A minibinder at the edge of a bacterial DUF4442 protein

The starting design was a 64-residue minibinder that laid a strand and a helix against a bacterial DUF4442 domain-containing protein. Nothing was measured: the structures and effects described here all came from computational prediction.

Target sequence: MKLLPSLKRPTIADAWARTSKLPFGNRVFSRLIGRMAPYSGSVGATILDLSDGYCRAELRERPEIRNHLRSIHAVALINLGELATGLAVMHAVDGRGRGIVTMLKMEYYKKSRGTITATCDVDLPQSPGSHELDVTGELRDEQGDLVAKAFARWKLDLR

Starting design: GVREITFDVPYGEASPELLEIVLDEVQDELDDDNVVTVELDFFERDGELWVQITVRVESRADAS

Predicted complex (target, then binder):
């Protein structure tokens, strides 16, 4: 993930706070953040809620992201999982330190149809210094069934 | 059982298009009997960023 220029740019947390108060602000924020994901093209995921260590995002099924089996393509779900787990971390870390992802993993359990909601809830380290952090996101369909899990490993250097 | 493929590519070649090709071949395996896993491990080789891509298909009996 490429960070914004330092010192004079808003942090991710500031940008979320400002845009989420506006009409359609979640959609604006989501479009901008989606362009920063390492393995997309934005796939049209929308961030619904964001705070330190927490992210909830959704991806609506569209023809452009379907596979040959008429379900949501596994790559689109990688993007959704990456965004949810990454933003849960970066909302807290941006402007306070540095972080990098060293591993991204998806486990797929069920073909995905309809709107898929990803949630990530992780306890973040509070002390300065170097940390390793494993982060998990759950992807669920409209019936609440777990269709996939996202896993990310982060190295953090916090002030 | 378990079937697994692992290969390394330079980071810039680990595109959405490559992943689509790889995953199209295994998405048919996703059903009540199988779990599909895709793992991307980022590492440095000779000053360049690389990605090890692992795709795994495992029966649910073996995964539990």
């Amino acid at each position: 993930m490429k960070l914004l220029p330092s010192l004079k740019r808003p942090t991710i947390a500031d940008a979320w706070a400002r845009t989420s108060k506006l009409p359609f602000g979640n959609r604006v924020f989501s479009r901008l953040i989606g362009r920063m994901a390492p393995y997309s093209g934005s796939v049209g995921a929308t961030i619904l809620d964001l705070s330190d260590g927490y992210c909830r995002a959704e991806l609506r099924e569209r023809p452009e992201i379907r596979n040959h089996l008429r379900s949501i393509h596994a790559v689109a779900l990688i993007n959704l999982g990456e965004l949810a787990t990454g933003l849960a971390v970066m909302h807290a870390v941006d402007g306070r330190g540095r972080g990098i992802v060293t591993m991204l993993k998806m486990e797929y359990y069920k073909k995905s149809r309809g709107t898929i909601t990803a949630t990530c809830d992780v306890d973040l380290p509070q002390s300065p210094g170097s940390h390793e952090l494993d982060v998990t996101g759950e992807l669920r369909d409209e019936q609440g069934d777990l269709v996939a899990k996202a896993f990310a490993r982060w190295k953090l250097d916090l002030r | 059982g378990v079937r697994e493929i692992t290969f390394d590519v330079p980071y810039g070649e680990a595109s959405p298009e490559l992943l689509e090709i790889v995953l199209d071949e295994v998405q048919d395996e996703l059903d009540d009997d199988n779990v599909v896993t895709v793992e991307l491990d980022f590492f440095e080789r000779d000053g360049e960023l690389w990605v090890q891509i692992t795709v795994r298909v495992e029966s649910r009996a073996d995964a539990s």

The binder's second strand paired with a target strand, with backbone hydrogen bonds joining binder V36, V38, L40 and F42 to target Y108, M106, L104 and T102, respectively. Along the binder's first helix, E20 and L23 rested against target H73 to V75, while D24, Q27 and D28 hydrogen-bonded to the target loop carrying N67, H68 and H73. In the binder loop beyond, L30 nestled against target Y108 to K111. Each variant was made from the working design, the best so far, and compared with it.

The swaps V35A+L40V were predicted to loosen the binder's hold. Both shortened a hydrophobic side chain on the pairing strand. Binder A35 lost the contact valine had made with target Y109, while V40 kept its backbone bond to target L104. Binder Q27 also let go of target N67, so the cost may have extended to the helix.

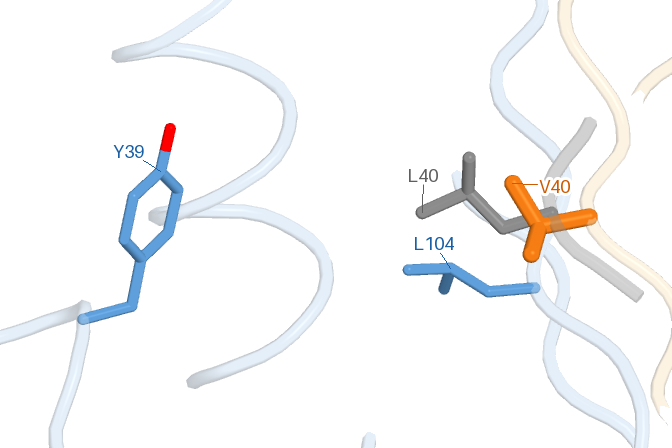
The L40V swap beside target Y39 and L104, with the old side chain gray, the new one orange and target residues blue. Here and below, any dashes link polar atoms that lie close in one sampled model; the discussion ignores those that don't recur across predictions.

Modeled next was Q27G+L30P+V38R, which appeared to impair binding severely. No reliable bound arrangement emerged. Glycine removed the side chain that had reached target N67 and H73, proline replaced the leucine lying along target Y108 to K111, and arginine put a charge where valine had touched the Y108 ring. Any of these could have been responsible.

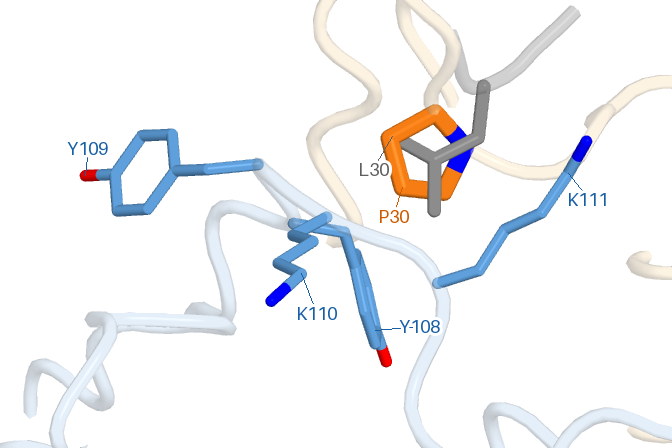
The L30P swap with target Y108, Y109, K110 and K111.

Taken together, Y11T+L19I appeared to disfavor binding strongly in the model. Binder position 11 lost its faint contact with target Y39. Although I19 settled against target V75, binder D24 lost its bond to target H73 and Q27 parted from target A74. Isoleucine branches close to the backbone and suits helices less well than leucine, so it may have disturbed the seating of the helix.

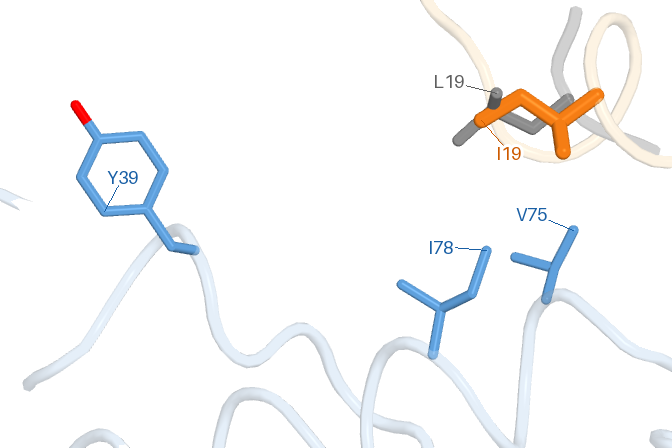
The L19I swap with target Y39, V75 and I78.

According to the prediction, Y11I+E20V+F42D bound worse than the working design. Binder V20 preserved the contacts with target H73 and V75, but I11 no longer reached target Y39. Aspartate at binder position 42 kept the backbone pairing and hydrogen-bonded to target Y39, yet gave up the phenyl ring's packing against target V101 to M103. The polar bond was perhaps a poor exchange for that covered surface.

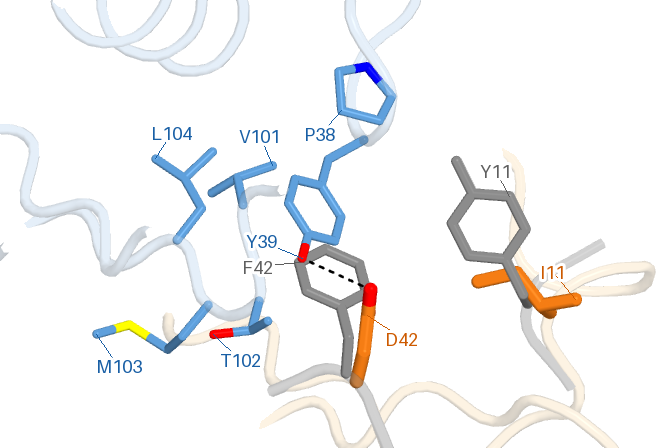
The F42D and Y11I swaps with target P38, Y39 and V101 to L104.

L40A+D41Q made for a much worse predicted binder. Binder Q41 gained a hydrogen bond to the backbone of target T102 and contact with M103, and A40 still paired with target L104. Farther off, binder L30 lost touch with target K110. These changes hardly explained so large a drop; leucine 40 may have been supporting the binder's own fold.

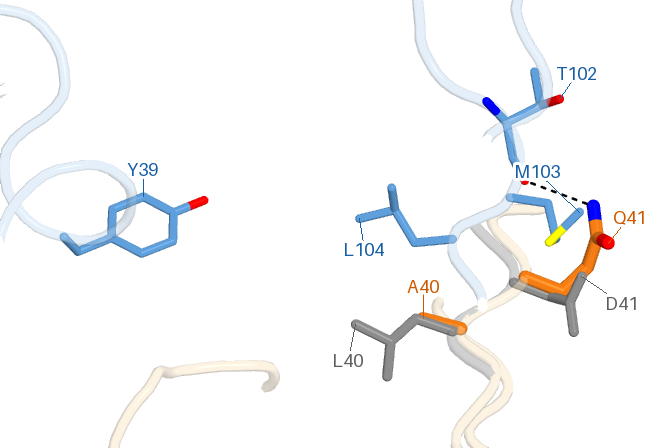
The L40A and D41Q swaps with target Y39, T102, M103 and L104.

With D24S+Q27F, the computed hold was neither tighter nor looser. Both binder positions surrendered their hydrogen bonds to the target loop. F27 instead lay against target A74 and Y108, and binder V38 picked up target I78 and M106. Nonpolar packing seemed able to stand in for the polar network.

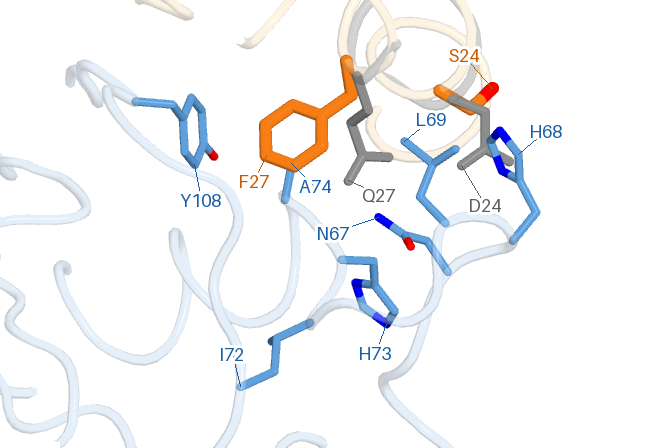
The Q27F and D24S swaps with target N67, H68, L69, I72, H73, A74 and Y108.

When D24E+L40F was modeled, it appeared to impair binding. The longer acid at binder position 24 lost the bond to target H73, while F40 added contacts with target I78 and L104. Since that bond had just been lost without net cost, suspicion fell on the ring, which may have been too bulky for its place.

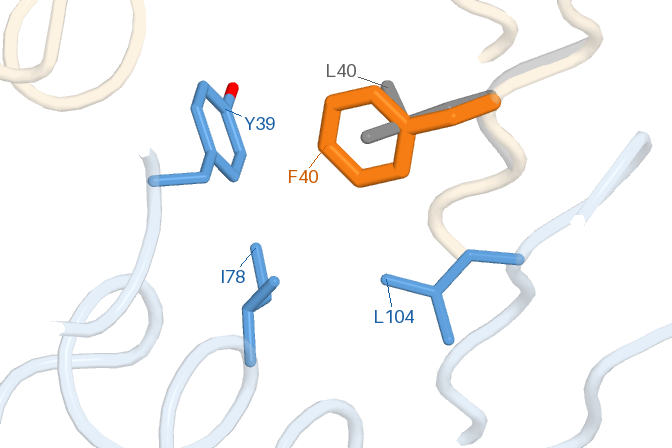
The L40F swap with target Y39, I78 and L104.

As a pair, E20S+D24I appeared neutral for predicted binding. Binder S20 only grazed target H73 and V75, where glutamate had rested against them, and I24 could not hydrogen-bond to H73. Neither acidic side chain on this stretch of helix seemed essential.

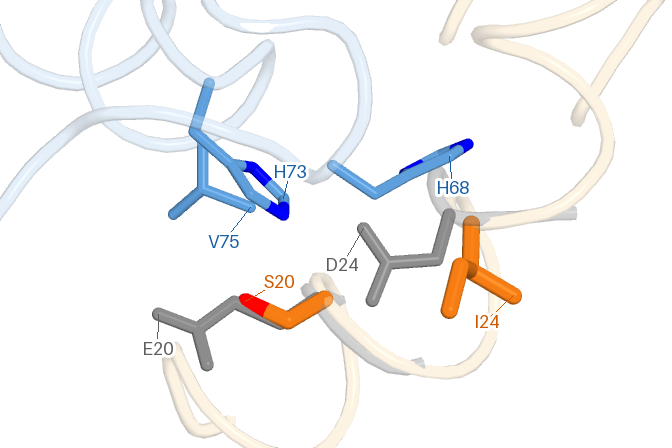
The E20S and D24I swaps with target H68, H73 and V75.

The prediction had V38Y+R60M binding far worse than the working design. Binder Y38 touched target I78 in place of Y108, and binder Q27 was displaced from target A74, as though the large ring had wedged the helix away. Methionine also removed the hydrogen bond from binder R60 to the backbone of target Y109, so the blame could not be divided.

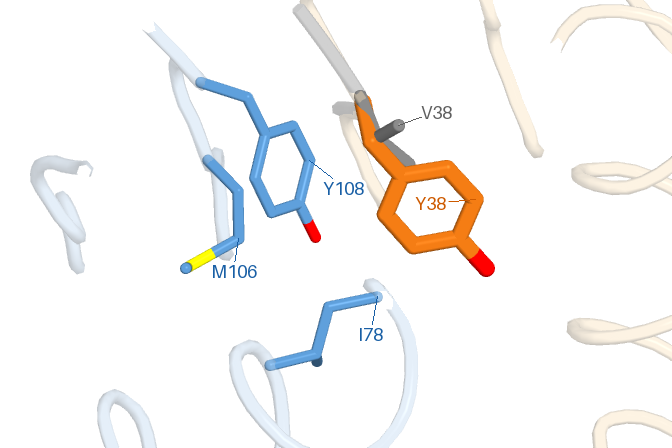
The V38Y swap with target I78, M106 and Y108.

F7V+A14L left the predicted binder essentially unchanged. Binder position 7 made no lasting target contact with either residue. Leucine 14 reached target Y39, which alanine had not, and binder P16 and L19 gained target S40 and V75, respectively, while F42 lost target M103. A gain at the rim might have been offset by the smaller side chain at position 7.

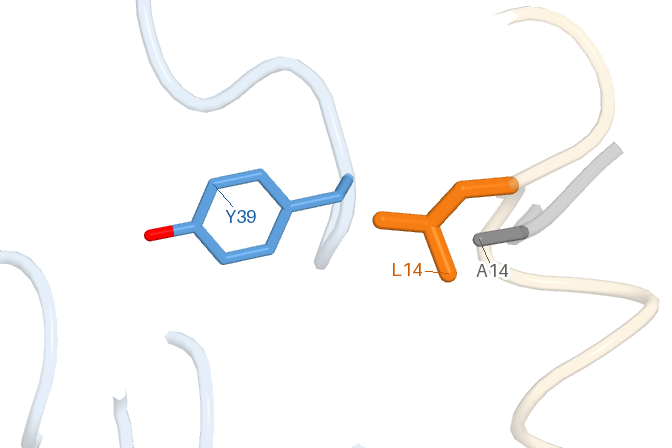
The A14L swap beside target Y39.

For D28E+E39A+F42Y, the modeled hold stayed about as tight as before. Binder E28 reproduced aspartate's contacts with target H68 and L69, and Y42 covered target V101 to M103 as phenylalanine had. Binder A39 lost target M103 but still touched K105. The two conservative swaps preserved their chemistry, and the glutamate at 39 seemed dispensable.

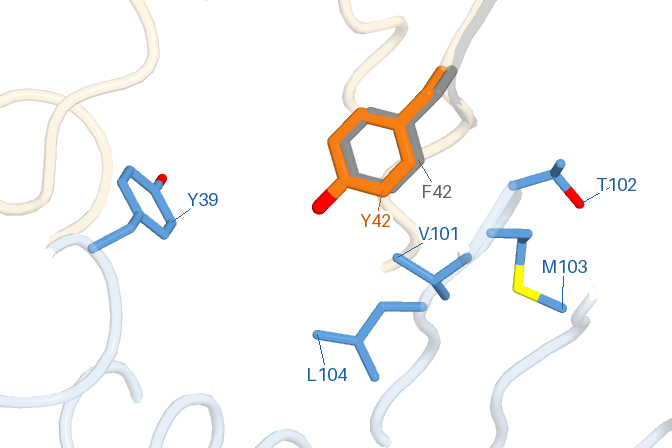
The F42Y swap with target Y39 and V101 to L104.

In the model, A14N+Q27V+D28A appeared to weaken binding. Binder N14 found no stable partner. V27 and A28 gave up the hydrogen bonds to target N67, H68, H73 and A74 and merely brushed the surface. Unlike the earlier phenylalanine, valine at 27 was probably too short to offer packing in return.

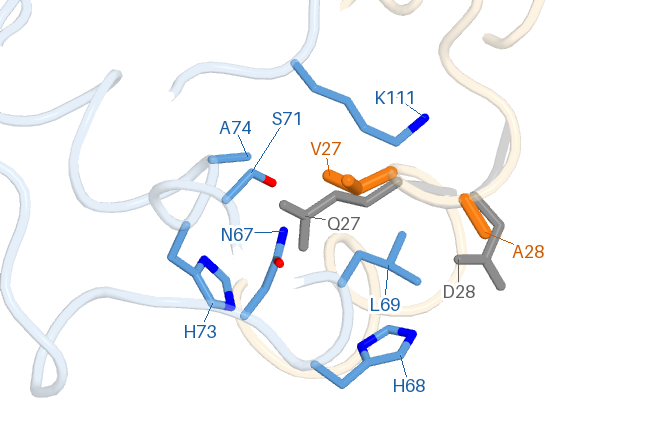
The Q27V and D28A swaps with target N67, H68, L69, S71, H73, A74 and K111.

Together, D28G+V38A were predicted to be neutral for binding. Binder G28 lost the bond to target H68, and A38 lost contact with target Y108 while remaining paired with M106. This suggested that the bond from position 28 was optional and that position 38 tolerated a smaller side chain.

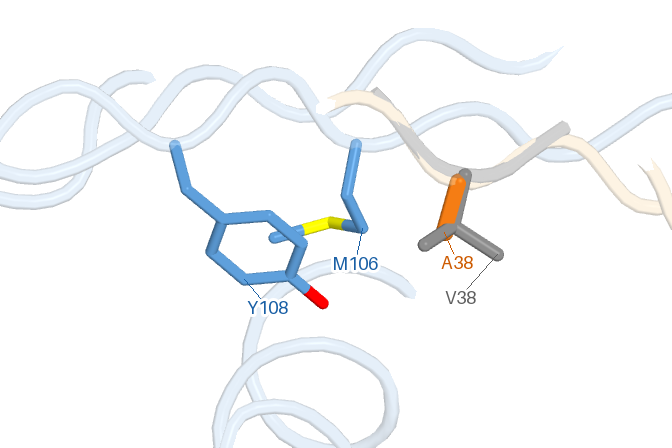
The V38A swap with target M106 and Y108.

By the prediction, L19I+D28G+E39W bound much worse than the working design, and the model could not place it with any certainty. Tryptophan brought a large ring to where binder E39 had lain over target M103 and K105. D28G had just been tolerated, which pointed toward that ring or toward L19I, now present in two badly affected variants.

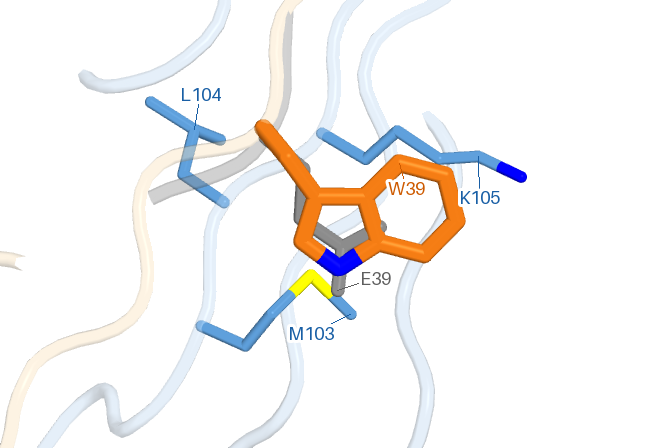
The E39W swap with target M103, L104 and K105.

Against this target, L40E+F42K made for a far worse modeled binder. The backbone bonds to target L104 and T102 survived, and binder K42 added one to the backbone of target V101, but the aromatic packing was gone. Two charges now occupied formerly hydrophobic positions, where shedding water would probably be costly.

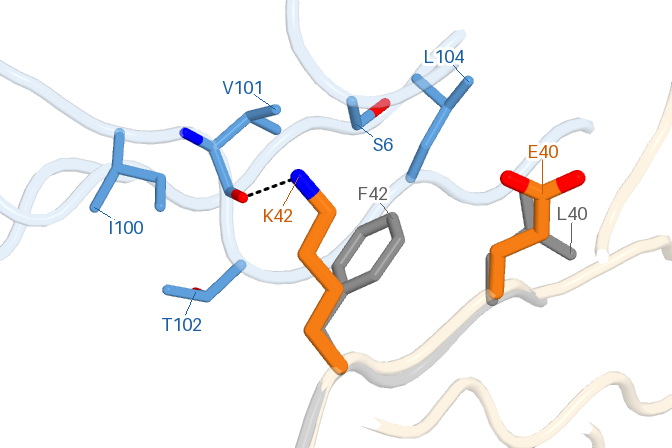
The F42K and L40E swaps, with the old binder laid onto the new pose, beside target S6, I100, V101, T102 and L104.

Q27K+V38L neither tightened nor loosened the predicted hold. Binder K27 leaned on target H68 in place of glutamine's hydrogen bonds, and L38 traded target Y108 for I78. Binder D24, D28 and L30 lost hydrogen bonds as well, while E20 gained one to target H73. The polar contacts again seemed able to rearrange at little cost.

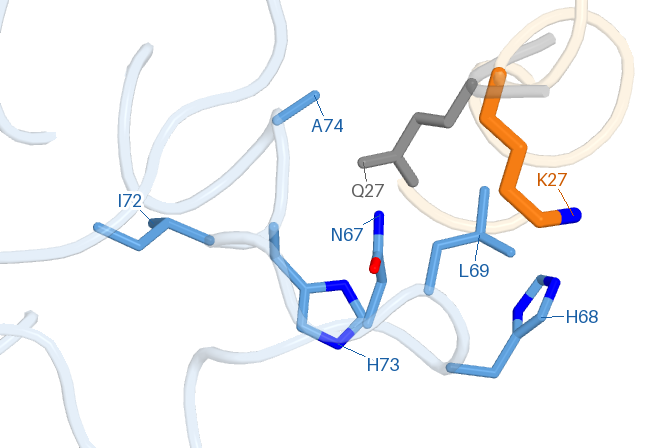
The Q27K swap with target N67, H68, L69, I72, H73 and A74.

Modeling G12S+Q27E+V36I suggested enhanced binding, and this variant became the working design. Binder E27 retained glutamine's bonds to target N67, H73 and the A74 backbone and lay more closely against H73, plausibly because a carboxylate is a strong hydrogen-bond acceptor. Binder I36 kept valine's pairing and packing with target Y108, and S12, like glycine, stayed clear of the target. No swap could be credited individually.

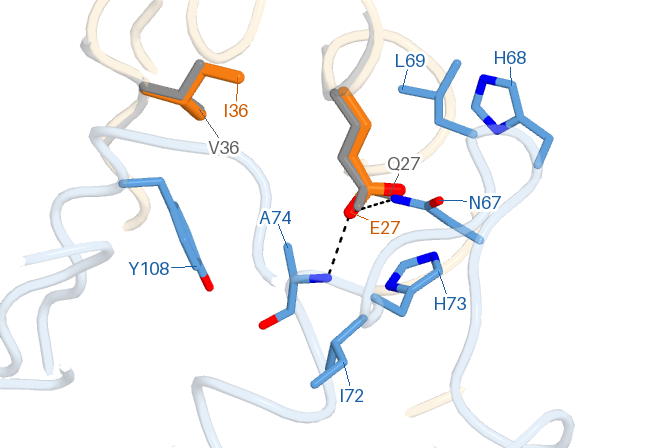
The Q27E and V36I swaps with target N67, H68, L69, I72, H73, A74 and Y108.

Added to that design, A14L+D41N appeared in the model to favor binding, and both swaps were carried forward. Binder L14 rested against target Y39, which alanine had only skimmed, and binder P16 joined it there. The uncharged N41 took up contact with target M103 as binder F42 released it, and L19 gained target V75. A14L had given no net gain alongside F7V, so the benefit could have come from D41N or from the changed context.

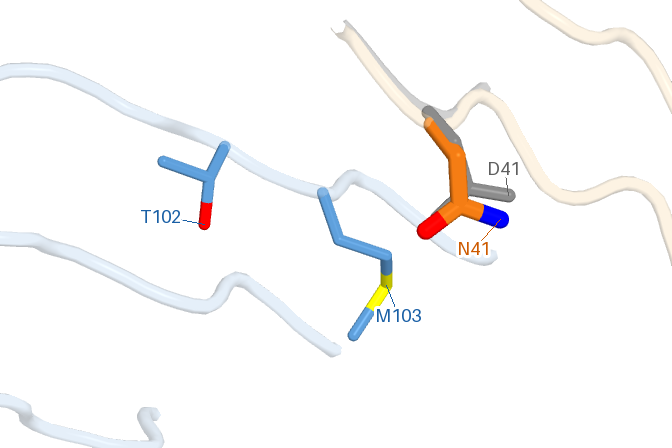
The D41N swap with target T102 and M103.

The P16N+I36V+T37V variant was predicted to bind much like the working design and was not kept. Binder position 16 moved from target Y39 to V75, V36 still met target Y108, and V37 touched target K105 and E107 as threonine had. Binder V38 and L40 gained packing, but R56 came near the like-charged target K105. Restoring valine at no net cost hinted that V36I had contributed little.

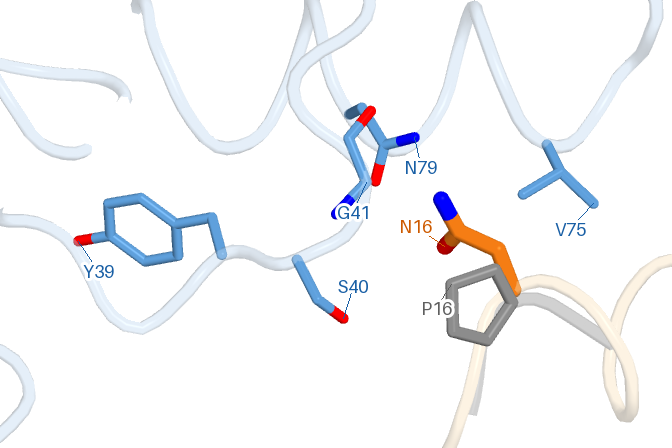
The P16N swap with target Y39, S40, G41, V75 and N79.

The best design overall was therefore the one carrying G12S+A14L+Q27E+V36I+D41N, which had a confidently modeled interface and was predicted to bind better than the start.

Final design: GVREITFDVPYSELSPELLEIVLDEVEDELDDDNVITVELNFFERDGELWVQITVRVESRADAS

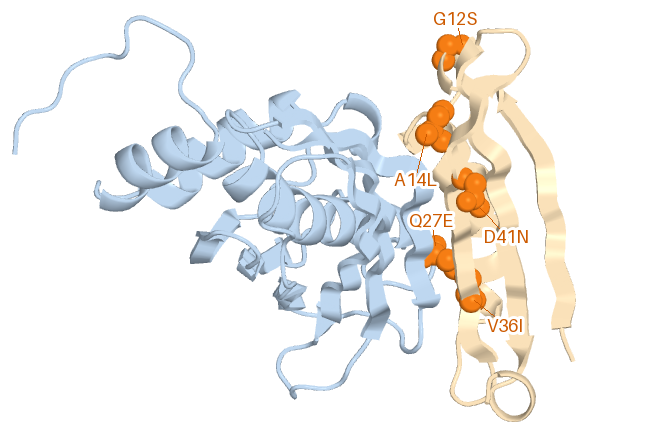
The whole final complex, with the target pale blue, the binder pale orange and the side chains that differ from the start as orange spheres.

The predictions favored a binder that paired with target T102 to Y108 and kept suitably sized nonpolar side chains along that strand: valine or isoleucine at binder position 36, a small or medium aliphatic residue at 38, leucine at 40 and an aromatic ring at 42. The best design also kept L30 against target Y108 to K111 and R60 bonded to the Y109 backbone, placed E27 at target N67 and A74, set N41 against target M103, and gathered Y11, L14 and P16 around target Y39. Binder positions 20, 24 and 28 were more forgiving. Because the swaps came in groups, the cautions remain inferences, but the predictions went against charges at binder positions 38, 40 and 42, large rings at 38 to 40, smaller residues at 40, glycine or valine at 27, proline at 30, isoleucine at 19 and loss of the tyrosine at 11.